Target, tubulin-specific chaperone A from Agaricomycetes (possibly a single domain of it): MSDIATIRRQLKIKTGVVKRLTKEVKVYEAEVEVLQKRLDKFIEESAEEWDIKNGRKVLEEGMKMIPDTQNRLSNYAKELVDIVGHAKQEPAFNGDADLAAAEDALKNAGFTS

Starting binder, a 63-residue minibinder: MSEEEEREERLREFLEDLERIISDNEEEIIDVAASGGGASEDARMVLEDFLRALRFLFNKYRP

Computed backbone of the complex, before any changes:
């Protein structure tokens, strides 16, 4: 029999992770825009070759953070969906705030309905 | 903008990003640690995310 305390712990931890990663995708998307503009400015102003190479490298790193963060979000959201399913089987979670928060985080991340 | 103003702005941006990363991850790290060290997978997950964000921050501002 699943331990209510264990389910609650997992709801809280995974809800926090899903919420953070949802935000981080947006943060990295915004960051890539900034890095692209910085690189464009270096090129437009004929900056030193080293500055252009470094700007291009950092932009490429930022661009990789987006799909990496999306992939991590997908993996943890699937885990949270499973935990939510277990919690719904328990009367102790009827009207529970942690369960509601998990469901909201999944909705905002685009998982479950 | 002078070179000095640009350097000061870049330092401010670094400190703001660092504070944001710490603030975004602090509660999760404390929550995992408060669980009595039982869930090493949860701890690894949270700490990996934190270190990943820090590595990107440092790469972004490294000369």
């Amino acid at each position: 029999m699943s331990d209510i305390a264990t389910i609650r712990r997992q709801l809280k931890i995974k809800t926090g992770v899903v919420k953070r990663l949802t935000k981080e995708v947006k943060v990295y998307e915004a960051e890539v825009e900034v890095l692209q503009k910085r690189l464009d400015k270096f090129i437009e102003e004929s900056a030193e070759e080293w500055d252009i190479k470094n700007g291009r490298k950092v932009l490429e790193e930022g661009m990789k953070m987006i799909p990496d963060t999306q992939n991590r979000l997908s993996n943890y959201a699937k885990e949270l969906v499973d935990i939510v399913g277990h919690a719904k089987q328990e009367p102790a979670f009827n009207g529970d705030a942690d369960l509601a928060a998990a469901e909201d985080a999944l909705k905002n991340a685009g998982f479950t309905s | 903008m002078s070179e000095e103003e640009e350097r000061e702005e870049r330092l401010r941006e670094f400190l703001e990003d660092l504070e944001r990363i710490i603030s975004d991850n602090e509660e999760e790290i404390i929550d995992v640690a408060a669980s009595g060290g039982g869930a090493s997978e949860d701890a690894r997950m949270v700490l990996e995310d934190f270190l990943r964000a820090l590595r990107f921050l440092f790469n972004k501002y490294r000369p």

The binder's two helices lay against a helical face of the target. Basic target residues (R9, K14, R20, K23, R72) and acidic ones (E24, E31, E61, D68, E79) surrounded the less polar I13, V17, Y28, V58, M65 and Y76. All structures and binding effects were computed rather than measured. Mutations always refer to the binder.

## Candidate 1: R52→K/R62→E

R52, on the second helix, formed salt bridges with target E24 and D68, hydrogen-bonded to T69 and lay against M65 and R72. R62, in a loop, only grazed target N54. When both mutations were introduced into the starting design, predicted binding held steady, and neither was kept. K52 retained the bridge to target D68, while E62 brushed W50 and N54. A positive charge may have been enough at position 52, even with fewer partners.

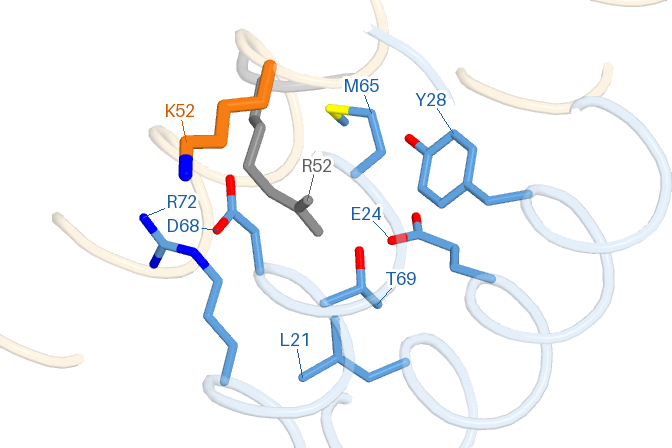
R52→K beside target E24, M65, D68, T69 and R72, with the old side chain gray, the new one orange and target residues blue. Each close-up shows one of several predicted models, with close polar atoms joined by dashes; the text goes by what most predictions agree on, which may be fewer bonds.

## Candidate 2: R52→H

This mutation replaced the arginine bridging target E24 and D68. Grafting it onto the running best greatly loosened the predicted grip and left no reliable pose. Histidine is shorter than arginine or lysine and mostly uncharged, so it probably could not engage that acidic pair.

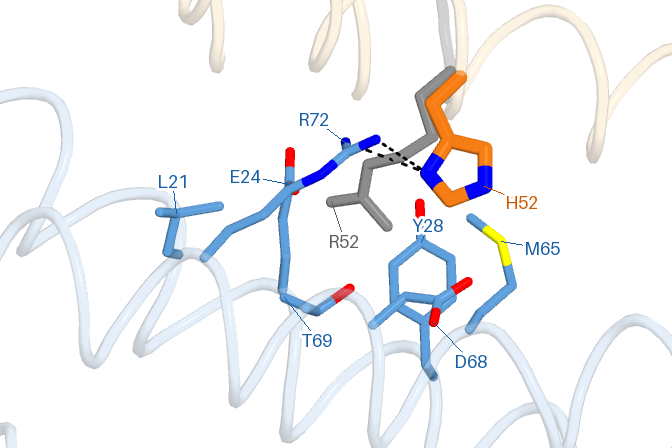
R52→H near target E24, D68 and R72.

## Candidate 3: E28→M/R52→K

E28, on the first helix, rested on target V17 and paired with R20, while R52 bridged target E24 and D68. The pair was predicted to be strongly affinity-reducing, and the binder could not be placed with confidence. Since K52 had been tolerated in candidate 1, suspicion fell on methionine, which offers target R20 no good polar partner.

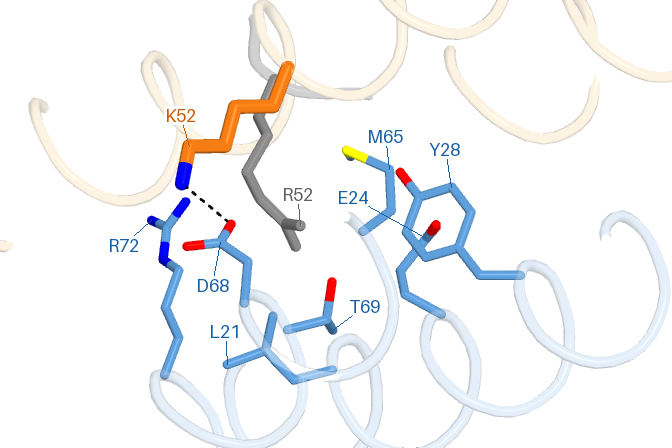
R52→K near target E24, M65 and D68.

## Candidate 4: R10→Y/D42→F

R10, on the first helix, sat near the like-charged target R38. D42, on the second, formed salt bridges with target R9 and K14 and a hydrogen bond with Q10. Given these mutations, the variant was expected to fall far short of the running best. No dependable pose emerged. Phenylalanine plausibly suited that polar, basic patch poorly, though neither mutation was tested alone.

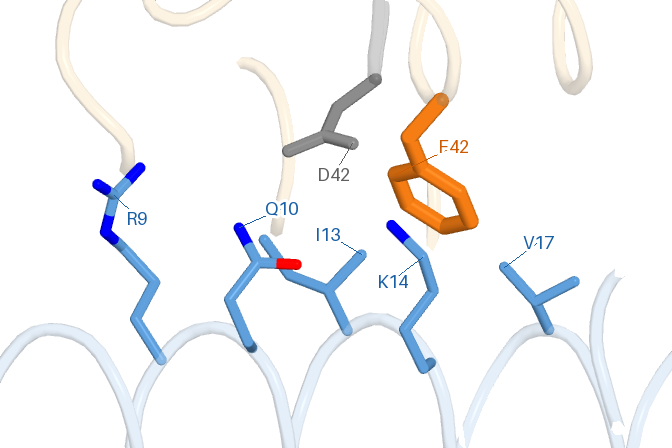
D42→F near target R9, Q10 and K14.

## Candidate 5: D31→N

D31, on the first helix, had no persistent contact with the target. When asparagine was introduced, predicted binding improved, and this became the running best. N31 made no lasting contact either, although binder D24 now leaned on target K23. The contacts did not readily explain the gain; removing a charge from an acidic helix may have helped.

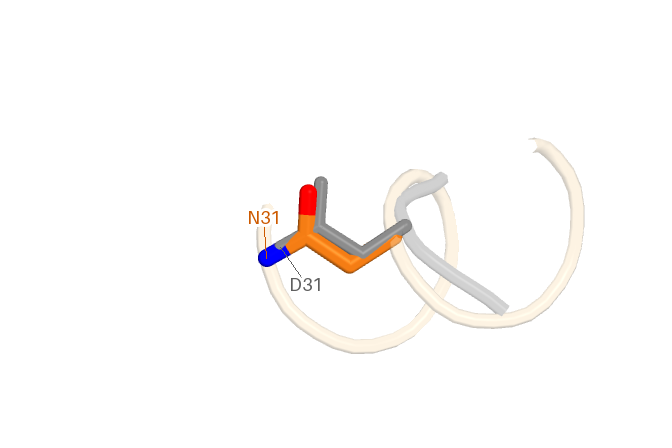
D31→N, with no target residue close enough to draw.

## Candidate 6: A43→G

A43, on the second helix, did not consistently touch the target. Grafting in glycine left the predicted grip about the same, and it was not kept. G43 also stayed clear of the target, while neighboring D42 lost its bridge to target R9 and sat near E79. The methyl group seemed dispensable.

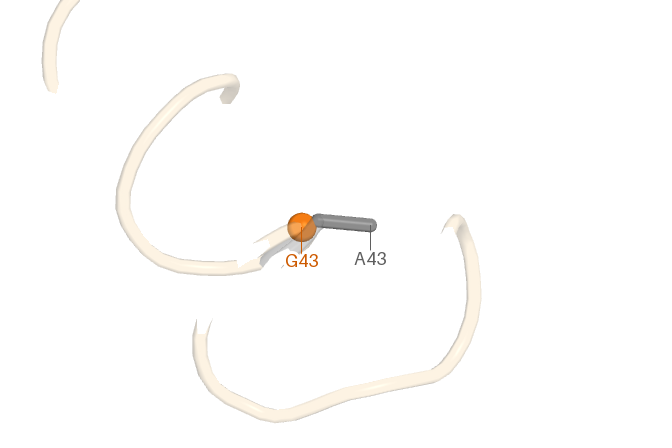
A43→G, with no target residue in range.

## Candidate 7: D17→P/F56→L

D17, on the first helix, lay near the like-charged target E31. F56, on the second, nestled among target Y28, E61, G62 and M65. The computed verdict was strongly affinity-reducing, with no trustworthy pose. Proline could have disrupted the helix, and leucine could have underfilled the space the ring occupied; either might account for the loss.

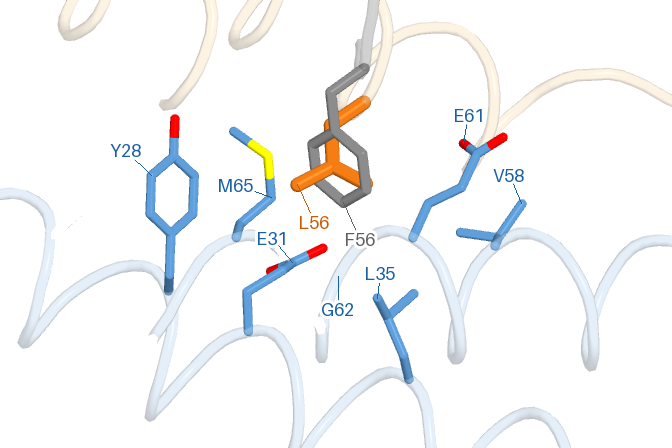
F56→L near target Y28, E61, G62 and M65.

## Candidate 8: E28→R/K60→S

E28 lay against target G16 and V17 and paired with R20. K60, on the second helix, touched target V58 and paired with E31. With both replaced, the variant was expected to bind far more weakly than the running best, and its placement was uncertain. Arginine would face the like-charged target R20, and serine would give up the bridge to E31, so both were plausible causes.

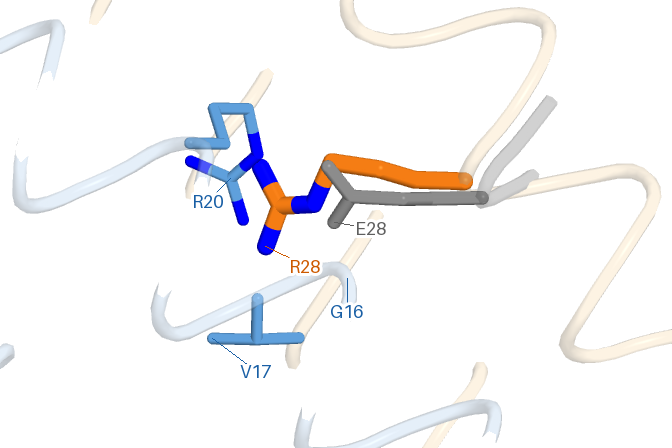
E28→R, overlaid on the earlier design's pose, near target G16, V17 and R20.

## Candidate 9: M45→H/D49→H

On the second helix, M45 touched target K14, V17 and Y76, and D49 formed salt bridges with target R20 and R72. When the histidines were introduced, predicted binding declined sharply and no convincing pose remained. Losing the carboxylate between the arginines was a likely cause, although H45 may have contributed.

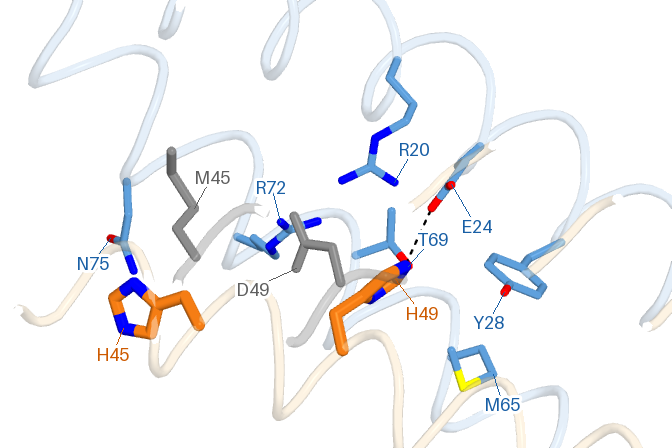
D49→H and M45→H, with target R20, R72 and N75.

## Candidate 10: E48→I/R52→L

E48, on the second helix, made only glancing contact with target R72 in the running best, whereas R52 engaged target E24, D68 and T69. Grafting in both hydrophobic residues greatly loosened the predicted grip, leaving the pose unresolved. Leucine cannot pair with acidic groups, which fitted the result with histidine at 52, though I48 was not tested separately.

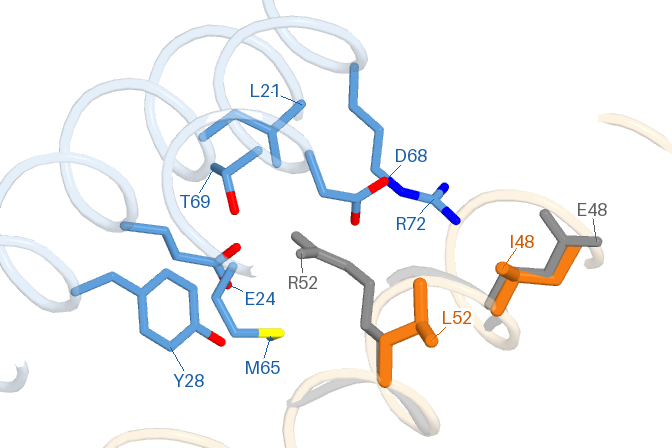
R52→L and E48→I, overlaid on the earlier design's pose, near target E24, D68 and R72.

## Candidate 11: S35→A/M45→R

S35, on the first helix, touched target R9, and M45 lay against target K14, V17 and Y76. The pair was predicted to be affinity-enhancing and joined D31→N in the running best. A35 still touched target R9. R45 stayed against target Y76 and reached E79 for a new salt bridge, despite the nearby positive K14, while binder D42 lost its bridge to target R9. The new charge pair may have helped, as may alanine's preference for helices.

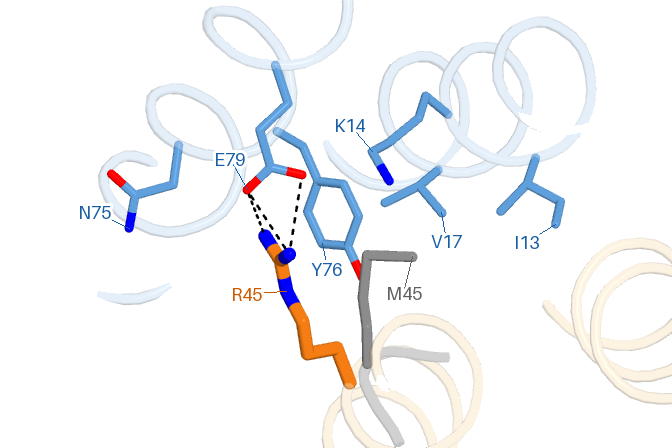
M45→R near target K14, Y76 and E79.

## Candidate 12: E28→S/N59→I

E28 paired with target R20 beside G16 and V17, and N59, on the second helix, hydrogen-bonded to target E61. Given these mutations, the variant was expected to surpass the running best, and both were carried forward.

S28 hydrogen-bonded to target R20, and I59 lay against target V58 and E61. Binder K60 lost some packing, but the first helix gained contacts: binder R20 met target V27, binder N25 met target R20, and binder N31 hydrogen-bonded to the backbone of target K12. A small polar residue at 28 may have let this helix settle closer, while isoleucine added nonpolar contact. Their shares could not be separated.

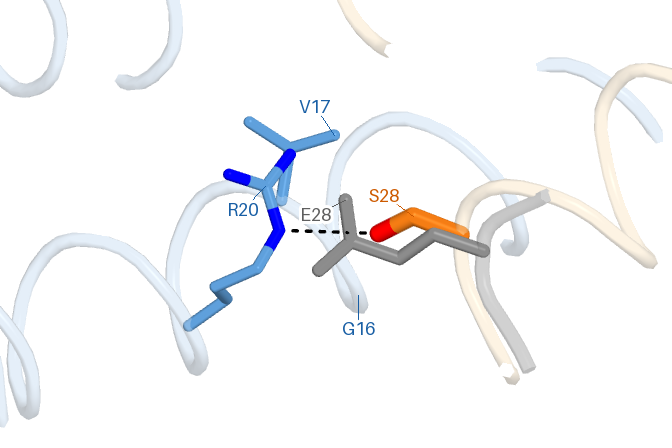
E28→S near target G16, V17 and R20.

## Candidate 13: V32→I

V32, on the first helix, rested on target I13. When isoleucine was introduced, predicted binding declined. I32 still touched target I13, but binder N31 no longer did, and binder S28 lost its hydrogen bond to target R20. The extra carbon may have nudged the helix out of a close fit.

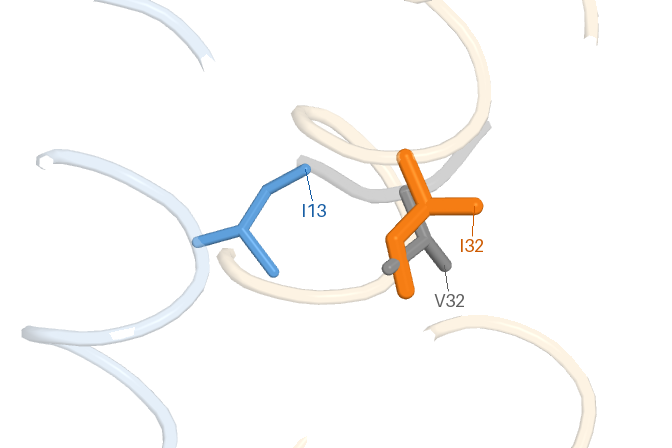
V32→I beside target I13.

## Candidate 14: I30→L/V32→I

I30, on the first helix, had no lasting target contact, while V32 touched target I13. Grafting in the pair loosened the predicted grip. L30 stayed off the target, I32 met target I13, and the bond from binder S28 to target R20 again disappeared. This echoed V32→I alone, suggesting that leucine did not compensate.

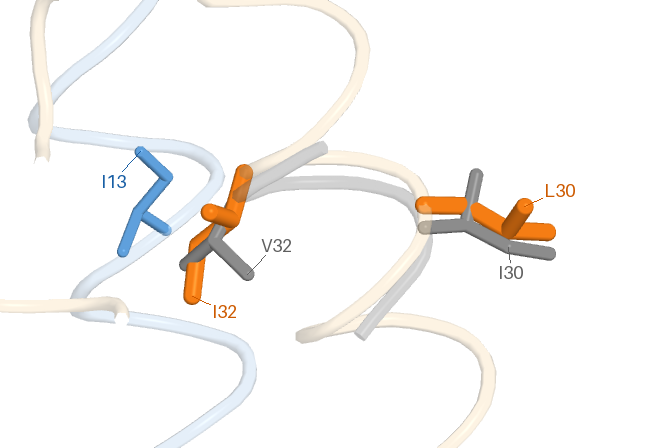
V32→I and I30→L, with target I13.

## Candidate 15: A33→I

A33, on the first helix, made no regular contact with the target. The mutation was predicted to be strongly affinity-reducing. I33 made none either, yet binder N31 lost its hold on target K12 and I13, and binder R20 left target V27. The effect was presumably indirect, with a bulky, branched side chain disturbing the binder's own packing.

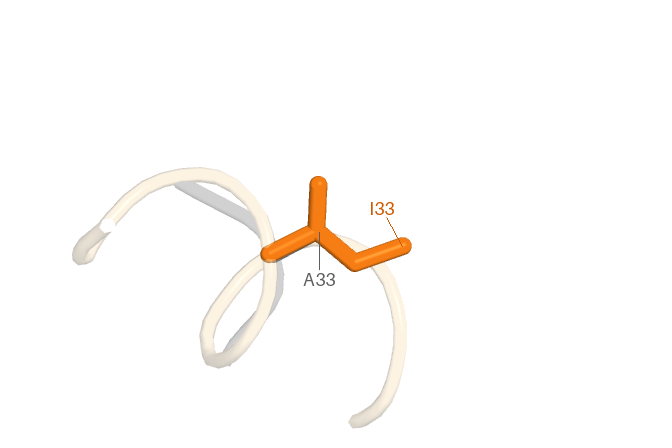
A33→I, with no target residue near enough to show.

## Candidate 16: V32→W/R52→S

V32 lay on target I13, and R52 bridged target E24 and D68 while bonding to T69. Given both mutations, the variant was expected to fall well short of the running best. W32 only skimmed target I13, S52 only skimmed target M65 and R72, and binder N31 lost its backbone hydrogen bond. Excess bulk at 32 and loss of the charge at 52 probably both hurt, in line with earlier candidates.

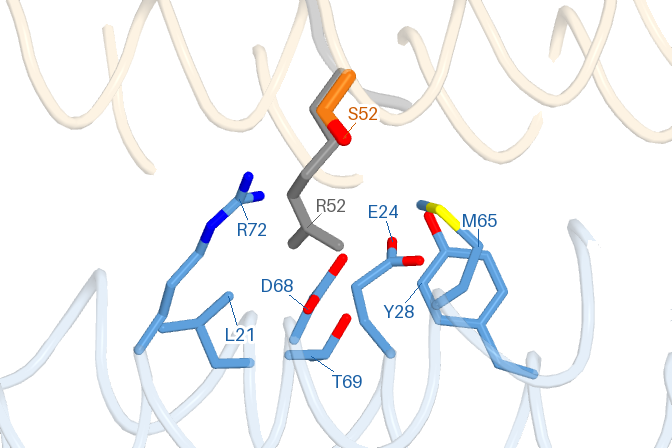
R52→S near target E24, M65, D68 and R72.

## Candidate 17: L51→A

L51, on the second helix, had no sustained target contact. When alanine was introduced, predicted binding held steady, and the running best stayed as it was. A51 also remained off the interface, although binder R20 lost contact with target V27. The leucine appeared to matter little to binding.

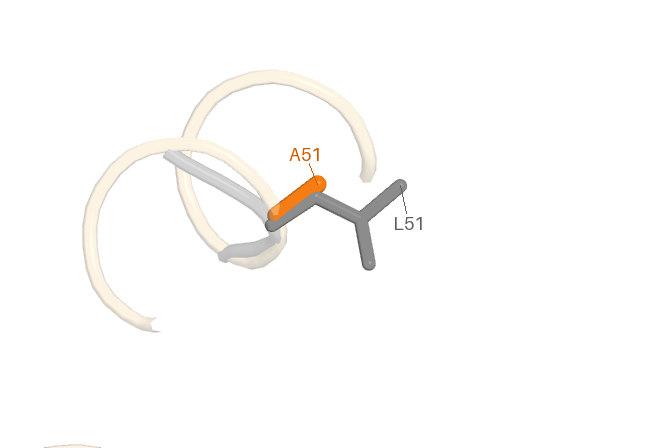
L51→A, with no target residue within drawing range.

## Candidate 18: A33→I/A53→D

A33 had no stable target contact, and A53, on the second helix, just brushed target Y28. Grafting in both mutations greatly loosened the predicted grip. D53 hydrogen-bonded to target Y28 but sat near the like-charged E24. Binder N31 lost its backbone hydrogen bond, and binder D49 no longer packed against target R20. Because A33→I alone had caused a large predicted loss, the effect of D53 remained unclear.

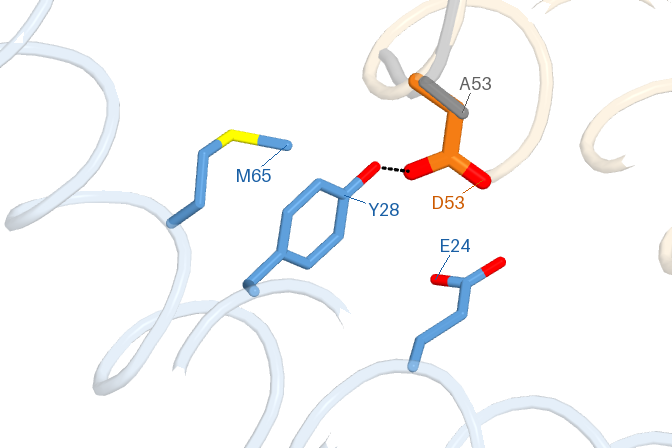
A53→D near target E24, Y28 and M65.

## The resulting design

The best design overall was candidate 12, carrying E28→S/D31→N/S35→A/M45→R/N59→I. It was predicted to bind far better than the starting design, with a confidently modelled interface.

Final binder: MSEEEEREERLREFLEDLERIISDNEESIINVAAAGGGASEDARRVLEDFLRALRFLFIKYRP

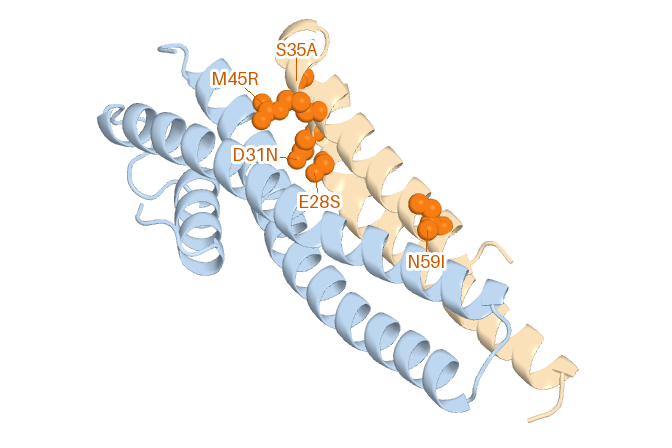
The final complex, with the target pale blue, the binder pale orange and side chains that differ from the start as orange spheres.

## What this target wants

On the binder's second helix, the predictions favored matching the target's charges. Position 52 needed a long, positive side chain for target E24 and D68: arginine served, lysine was tolerated, and every variant with histidine, leucine or serine fared far worse. The best design also placed D42 at target Q10 and K14, R45 at Y76 and E79, D49 between R20 and R72, and K60 at E31. Binder F56 and I59 supplied packing around target Y28, V58 and M65. These positions were changed only in pairs, so their individual importance was less certain.

On the first helix, the predictions favored compact, uncharged residues: serine at 28 for target R20, asparagine at 31 by the K12 backbone, valine at 32 on I13, and alanine at 33 and 35. They argued against added bulk at 32 or 33, even though 33 made no steady target contact, and, less firmly, against methionine or arginine at 28. Positions 43 and 51 tolerated smaller side chains without predicted gain.